Engineering a nanobody against a DUF3768 domain-containing protein

A phenylalanine projects from a helix of the target, a DUF3768 domain-containing protein from Alphaproteobacteria, and joins an isoleucine and a leucine on a nearby strand to form a hydrophobic patch. The starting nanobody covers this patch with its third complementarity-determining region (CDR3). Nothing here is measured by experiment: structures and binding effects alike are computed.

Target sequence: MDEDSVTKIRQLNDHARCNFADCQIVLTRAVQKLENLDCLFTQIQQFDVFTQANDPYGEHDFGSLRFAGETIFWKIDYYDLDRRNHSPDPSDPNVTARVLTIMLGEEY

Starting nanobody: QVQLQESGGGLVQAGGSLRLSCAASGIIGRIKAMAWYRQTPGKQRERIAIITDDGSTDYVDSVKGRFTISRDDAKNTMYLQMNSLIPEDTAVYYCNLRLLDGEDLLLFWGRGTQVTVSS

The predicted pose of the binder on its target:
């Protein structure tokens, strides 16, 4: 994957996470039970702690944070438009369905 | 694909009323809740009203007594009646739909409709 494609993927992922836009947001049952979910959403939208260790490919497709005494993971996955297979080109939003899943760290 | 379309926004004088609508199409699964959010520039979205599948409603204090959320299940449409509007109600208003798919909760957001309340 060339550098232009990675940059495009990162931009699409940041747009999806920061705005909860152009993606399907999924909450696991365990996350649904947490109080103050709108605060959790804000923290995910504001997440900016990407490092070489936690984001080695620069796609901004995964992160971890502490919320309400829990470790929370968020992750963006790239599917084809039917959501049956991996996207044929994650840098092309016309062929990609992005899904942002919010889960407890133990569920990962 | 699930699509949400807000309507009914616009310019209104303080003390006036507006009724927002949110029409949902392409729904697969069971509607767990529908909500209205609002956002002013530079601030985070705020959930101001929610209606759950059992008909229960909840509101933030700043709109209680002035705003009423309701829904028409036959049309998959949600409404927000906004009375006694004040300039602080100026915002983009977003429809939010929450669907159950198995044990997972899927969240969908509309594109928003502008409400401007002039003093």
């Amino acid at each position: 994957m060339d550098e232009d494609s990675v940059t495009k993927i990162r931009q699409l992922n940041d747009h999806a996470r920061c705005n909860f836009a152009d993606c399907q947001i999924v909450l696991t049952r365990a996350v649904q039970k947490l109080e103050n979910l709108d605060c959790l959403f804000t923290q995910i939208q504001q997440f900016d702690v990407f490092t070489q260790a936690n984001d080695p490919y620069g796609e901004h497709d995964f992160g971890s944070l502490r919320f309400a005494g829990e470790t929370i993971f968020w992750k963006i996955d790239y599917y084809d438009l039917d959501r049956r297979n991996h996207s044929p080109d994650p840098s092309d939003p016309n062929v990609t369905a992005r899904v942002l899943t919010i889960m407890l760290g133990e569920e990962y | 694909q699930v699509q949400l379309q807000e309507s009914g926004g616009g310019l209104v004088q303080a003390g006036g009323s507006l009724r927002l609508s949110c029409a949902a199409s392409g729904i697969i699964g069971r509607i767990k809740a529908m909500a209205w959010y609002r956002q002013t520039p530079g601030k985070q979205r705020e959930r101001i009203a929610i209606i759950t599948d059992d008909g229960s409603t909840d509101y933030v204090d700043s709109v209680k007594g002035r705003f009423t959320i309701s829904r028409d299940d036959a049309k998959n449409t949600m409404y927000l009646q906004m009375n006694s509007l004040i300039p602080e109600d100026t915002a983009v208003y977003y429809c939010n739909l929450r669907l159950l798919d198995g044990e997972d909760l899927l969240l969908f957001w509309g594109r928003g409709t502008q409400v401007t309340v002039s003093s």

Numbering runs sequentially along each chain and follows no antibody scheme. Binder L105 and L107 form backbone hydrogen bonds with target L27 and I25, respectively, pairing CDR3 with the strand. From the framework, Y37, Q44 and W109 meet target D38, T42 and F20. All changes are made in the binder, and each design is compared with the parent sequence, the best one so far.

The first design changes K to N at position 32, a CDR1 residue with no lasting target contact. The prediction is neither gain nor loss, so the parent sequence stays. The asparagine also makes no lasting contact, which probably explains the result, although binder W109 now touches target I25.

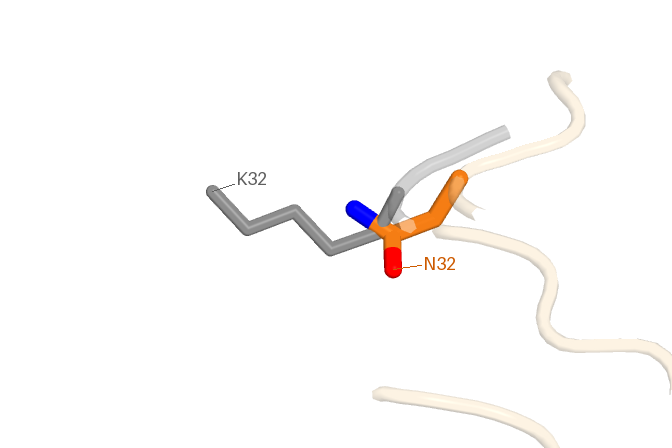
K to N at position 32, with the old side chain gray and the new one orange; target residues, blue in the close-ups, are too distant to appear here. Throughout, dashed lines are the polar contacts of just the one model drawn; the discussion ignores those that don't recur across predictions.

The next design changes R to K at position 98 and D to G at position 104. The arginine grazes target D38, and the aspartate rests on target V26. This variant is expected to bind far less strongly. K98 has no stable contact, G104 only brushes target L27 and Q32, and binder E103 stops packing against target R29. Glycine may leave the loop too flexible, but the two changes are not tested separately.

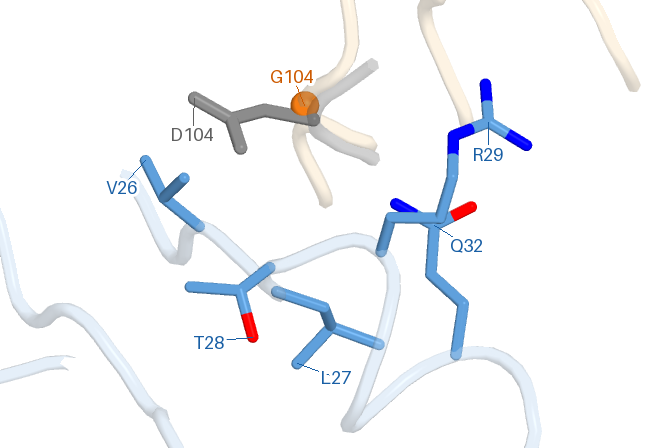
D to G at position 104, near target V26, L27, R29 and Q32.

D to H at position 104 comes with L to W at position 107, replacing side chains that touch target V26 and the patch of I25, L27 and F41, respectively. Engineered into the parent sequence, the pair is predicted to loosen binding greatly. No reliable pose emerges. Tryptophan may fit the patch poorly, though the histidine could also contribute.

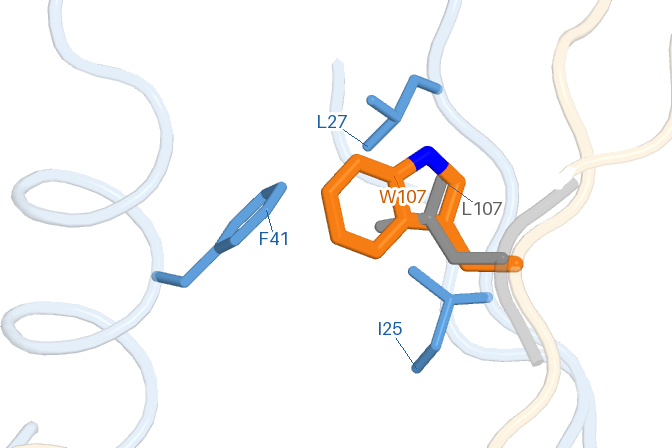
L to W at position 107, with target I25, L27 and F41.

L to R at position 100 replaces a leucine that only just reaches target Q32. The variant is predicted to bind better and becomes the parent sequence. R100 forms a hydrogen bond with Q32, suggesting that a long side chain with a polar tip suits this amide better than a hydrocarbon does.

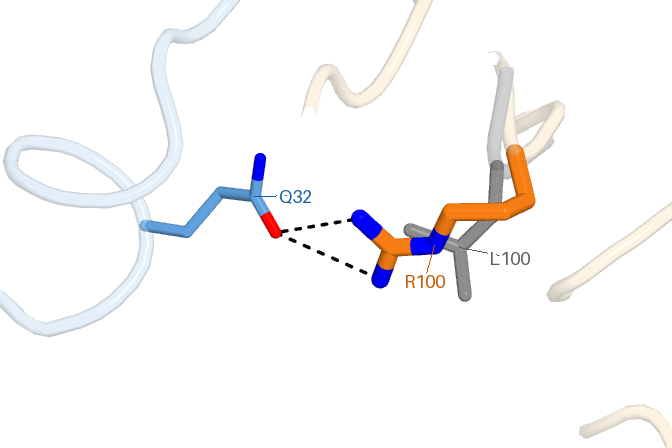
L to R at position 100, beside target Q32.

Now consider R to Y at position 100 with L to M at position 107. The arginine bonds to target Q32, and the leucine covers the hydrophobic patch. This variant is predicted to bind less strongly. M107 keeps the leucine's contacts, whereas Y100 loses touch with the target. The missing hydrogen bond is the visible explanation, but methionine may carry its own cost.

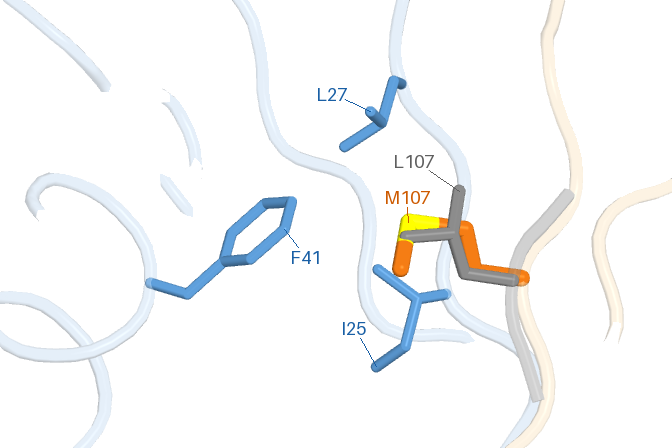
L to M at position 107, with target I25, L27 and F41.

L to M at position 105 alters a side chain lying against target L27 and Q32. In the parent sequence, this change is computed to weaken binding. Methionine retains the backbone bond and the Q32 contact but no longer packs against L27, so leucine's branched shape seems to fit better.

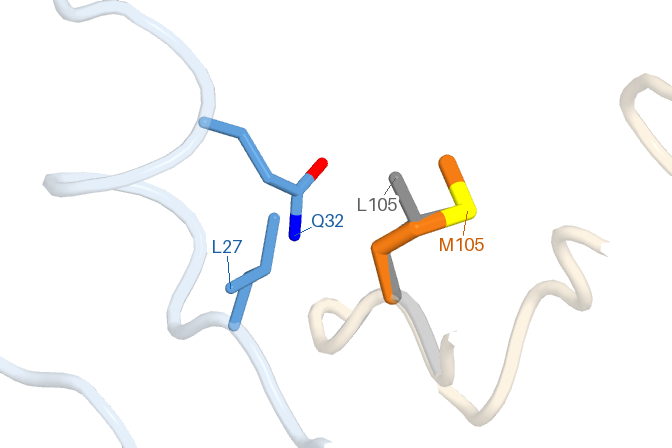
L to M at position 105, with target L27 and Q32.

Another design changes D to R at position 104 and F to L at position 108, where the old residues touch target V26 and Q24, respectively. It is predicted to bind worse and is dropped. Both new residues keep those contacts, but packing is lost between binder Y37 and target D38 and between binder L106 and target V26. The cost may therefore be indirect.

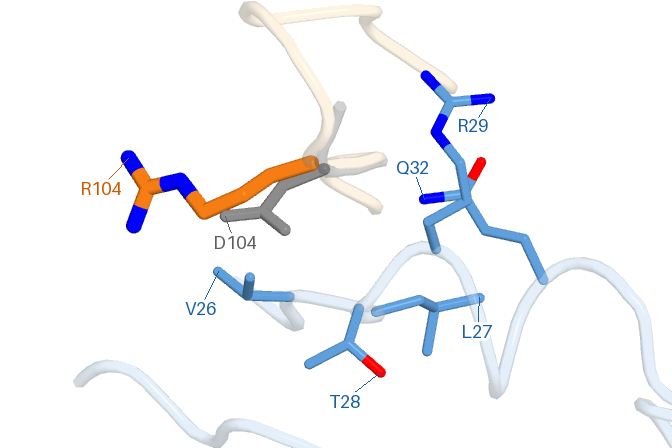
D to R at position 104, near target V26, T28 and R29.

L to Y at position 105 puts an aromatic ring where leucine meets target L27 and Q32. The variant is expected to bind much less strongly. Tyrosine keeps the backbone bond but lies against target R29 and Q32. Binder R100 and E103 lose their hydrogen bonds to Q32, and R100 approaches the like charge of R29. Binder R111 also loses a salt bridge to target D22. New bonds from binder R47 to target D38 and binder R98 to Q32 apparently fail to compensate.

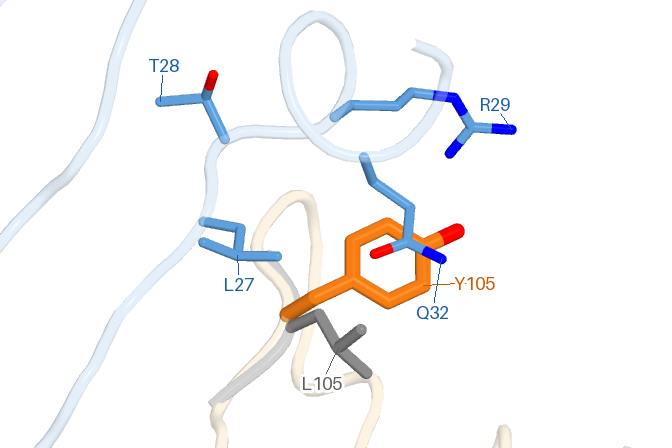
L to Y at position 105, with target L27, R29 and Q32.

D to L at position 104 is paired with F to N at position 108, again replacing residues that rest on target V26 and Q24. Built into the parent sequence, these changes tighten predicted binding, and both are carried forward. L104 offers V26 a nonpolar partner, while N108 stays against Q24 and hydrogen-bonds to it and to the backbone of target C23. Either change could outweigh the packing lost between binder Y37 and target D38.

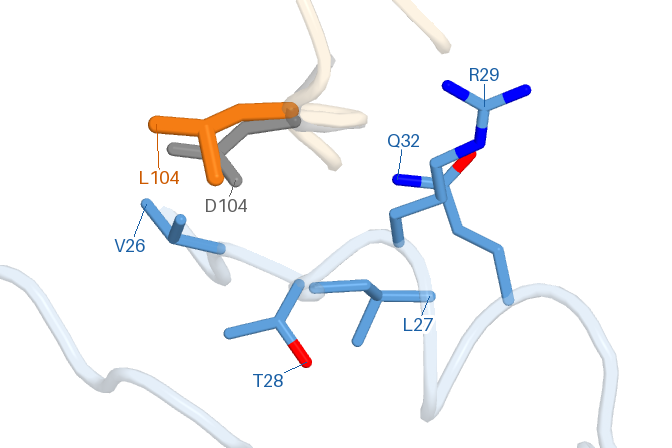
D to L at position 104, near target V26, T28 and R29.

The next design changes G to E at position 29 and L to N at position 106. The CDR1 glycine has no regular target contact, while the leucine spans target Q24 and V26. Predicted binding is far worse, and the variant is dropped. It cannot be placed with confidence, so contacts offer no explanation.

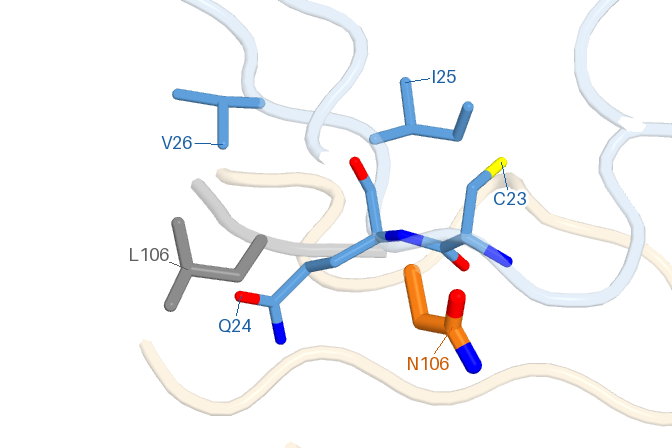
L to N at position 106, overlaid on the earlier design's pose beside target Q24 and V26.

L to N at position 106 is then made alone, removing the same leucine from target Q24 and V26. This variant is predicted to bind far less strongly, and it too lacks a reliable pose. The asparagine is thus enough to cause the loss in this parent sequence, perhaps because the loop here depends on the leucine's packing.

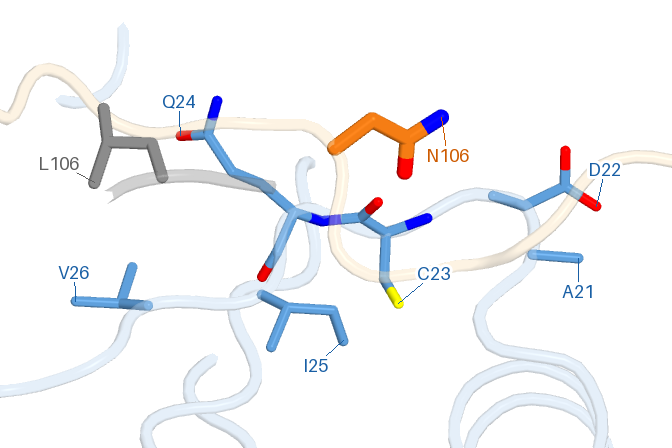
L to N at position 106, overlaid on the earlier design's pose along target A21 to V26.

Three changes come together: L to N at position 104, and L to Y at positions 105 and 107. In that order, the leucines touch target V26, L27 with Q32, and L27 with F41. The combination is expected to roughly preserve binding, and the parent sequence stays. N104 still meets V26, and Y105 shifts toward target R29. Y107 covers the hydrophobic patch and hydrogen-bonds to Q32, while binder R100 and E103 lose their bonds to that residue. Y107 may offset the earlier cost of Y105, but its effect is not isolated.

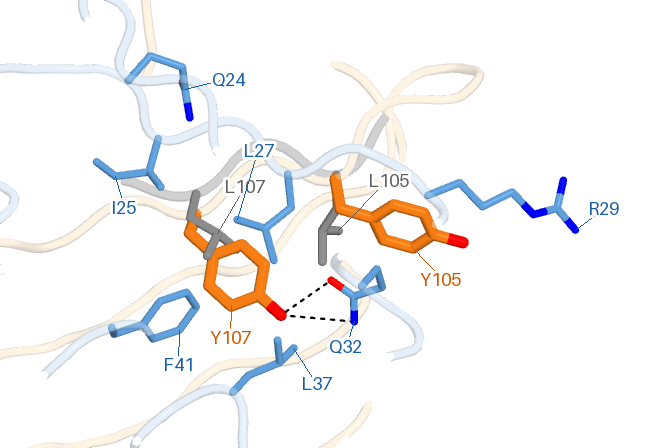
L to Y at positions 105 and 107, with target I25, L27, R29, Q32 and F41.

E to Y at position 103 accompanies L to A at position 107 and N to T at position 108. The glutamate forms a salt bridge with target R29, the leucine touches L27 and F41, and the asparagine bonds to C23 and Q24. The variant is predicted to bind worse and is set aside. Y103 cannot form the salt bridge, A107 reaches target I25 but neither L27 nor F41, and T108 keeps only the Q24 hydrogen bond. Any of these losses may matter, despite new salt bridges from binder R47 and R98 to target D38.

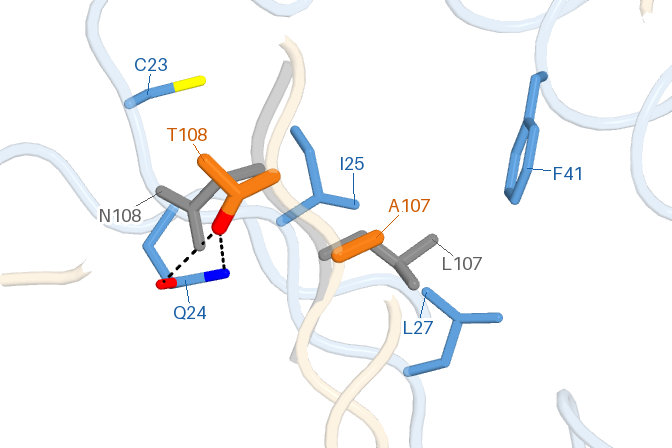
L to A at position 107 and N to T at position 108, with target C23, Q24, I25, L27 and F41.

L to G at position 105 removes the side chain lying against target L27 and Q32. The variant is expected to bind much less strongly. No dependable pose is found. Glycine can still form backbone hydrogen bonds, so lost packing or added flexibility is the likelier cause.

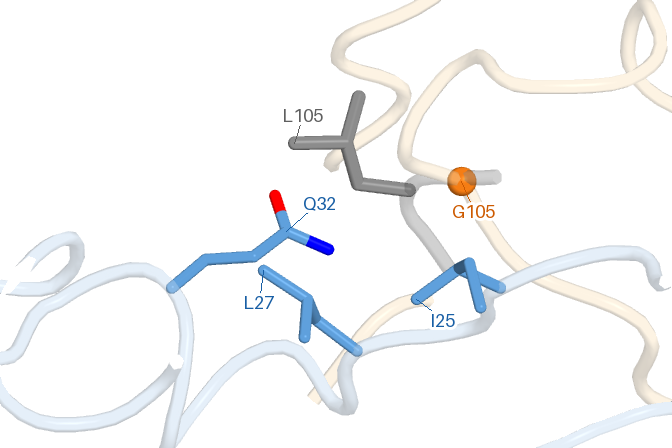
L to G at position 105, with target I25, L27 and Q32.

M to V at position 34 is combined with L to N at position 106. The CDR1 methionine has no persistent target contact, and the leucine lies across target Q24 and V26. Introduced into the parent sequence, the pair sharply loosens predicted binding. The pose is uncertain, and the valine evidently does not rescue the asparagine.

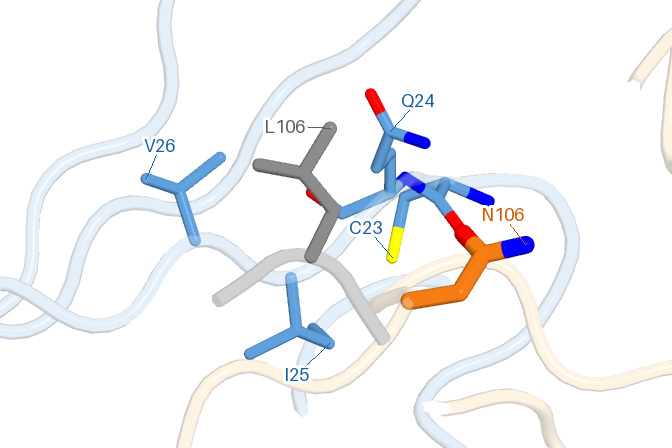
L to N at position 106, overlaid on the earlier design's pose along target C23 to V26.

L to W at position 105 enlarges the side chain facing target L27 and Q32. The variant is computed to bind far worse and is dropped. Tryptophan keeps the backbone bond and touches Q32 but gives up packing against L27, and binder R100 and E103 lose their bonds to Q32. The large ring probably disturbs its neighbours, as tyrosine appears to do.

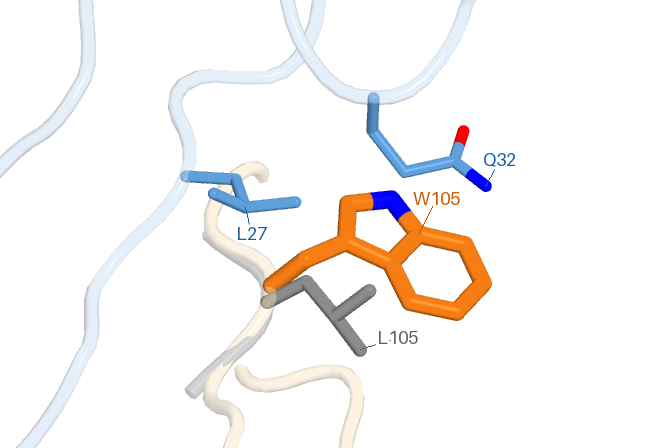
L to W at position 105, with target L27 and Q32.

L to A at position 99 comes with L to N at position 104. The first leucine skims target Q24, and the second rests on target V26. This variant is predicted to bind about as strongly, and the parent sequence is retained. A99 makes no lasting contact, while N104 still meets V26, suggesting that neither leucine is essential.

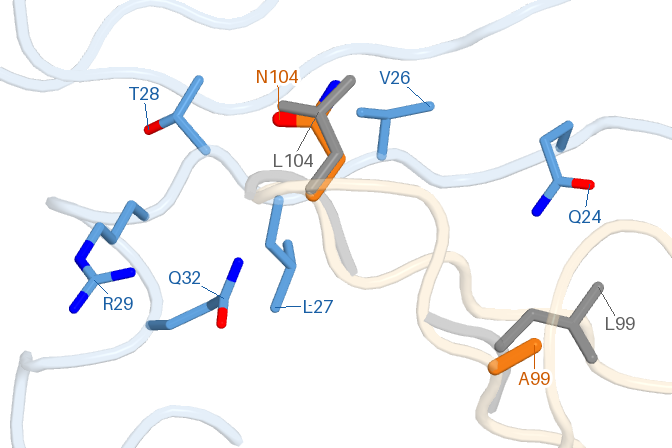
L to A at position 99 and L to N at position 104, near target Q24, V26 and T28.

L to M at position 106 and L to R at position 107 replace the leucines touching target Q24 and V26, and L27 and F41, respectively. In the parent sequence, these changes are predicted to weaken binding greatly. No trustworthy pose results. Burying a charge in the hydrophobic patch is a plausible cause, although the methionine may share responsibility.

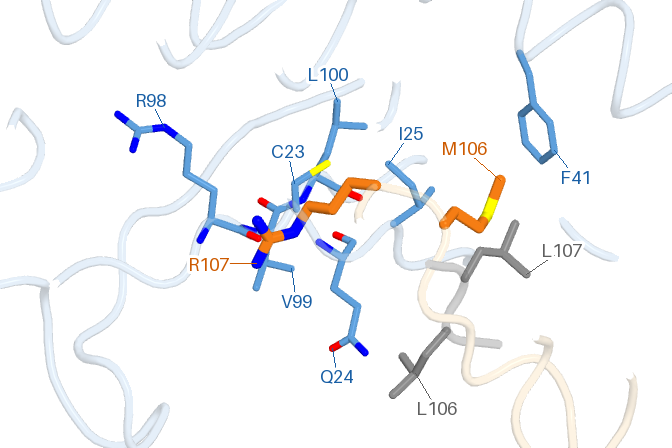
L to M at position 106 and L to R at position 107, overlaid on the earlier design's pose near target Q24, I25 and F41.

Another design changes R to Q at position 98, L to N at position 106 and N to F at position 108. The arginine has no stable target contact, the leucine spans target Q24 and V26, and the asparagine bonds to target C23 and Q24. The variant is predicted to bind better and is kept. Q98 makes no lasting contact, N106 touches and hydrogen-bonds to Q24, F108 lies against Q24, and binder L104 now also reaches target T28. Asparagine at 106, so costly before, is accommodated here. Positions 106 and 108 may have exchanged polar and hydrophobic roles, although a contribution from Q98 cannot be excluded.

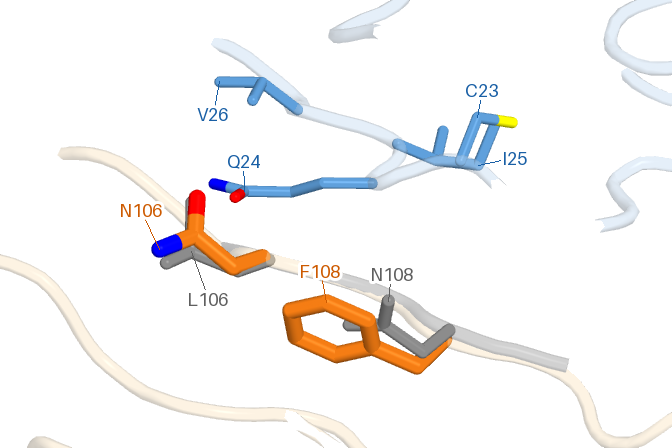
L to N at position 106 and N to F at position 108, along target C23 to V26.

This design is the best overall, with a confidently modelled interface and far better predicted binding than the start. It carries Q98, R100, L104 and N106, with the original F108 restored.

Final nanobody: QVQLQESGGGLVQAGGSLRLSCAASGIIGRIKAMAWYRQTPGKQRERIAIITDDGSTDYVDSVKGRFTISRDDAKNTMYLQMNSLIPEDTAVYYCNLQLRDGELLNLFWGRGTQVTVSS

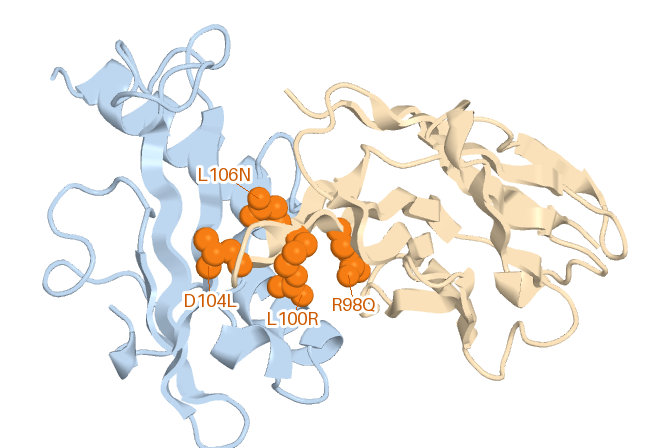
The final complex, with the target pale blue, the binder pale orange and side chains that differ from the start as orange spheres.

For this target, the predictions favor a CDR3 whose backbone pairs with target L27 and I25 through positions 105 and 107. Leucine is preferred at 105, where methionine alone is worse and glycine, tyrosine or tryptophan alone is far worse. Position 107 favors a side chain that covers target L27 and F41: leucine serves, and tyrosine is tolerated in one combination. Designs with alanine, methionine, tryptophan or arginine there fare worse, though always alongside other changes.

Around this core, the predictions favor arginine at 100 to bond with target Q32, and a side chain at 104, such as leucine or asparagine, to meet target V26. Positions 106 and 108 do best with one hydrophobic residue and one asparagine bonding to target Q24, and asparagine at both is to be avoided. The framework completes the modelled interface, with aromatic W109 against target F20, I25 and F41, polar Y37, Q44 and R45 at target D38, T42 and N19, and positively charged R111 paired with target D22.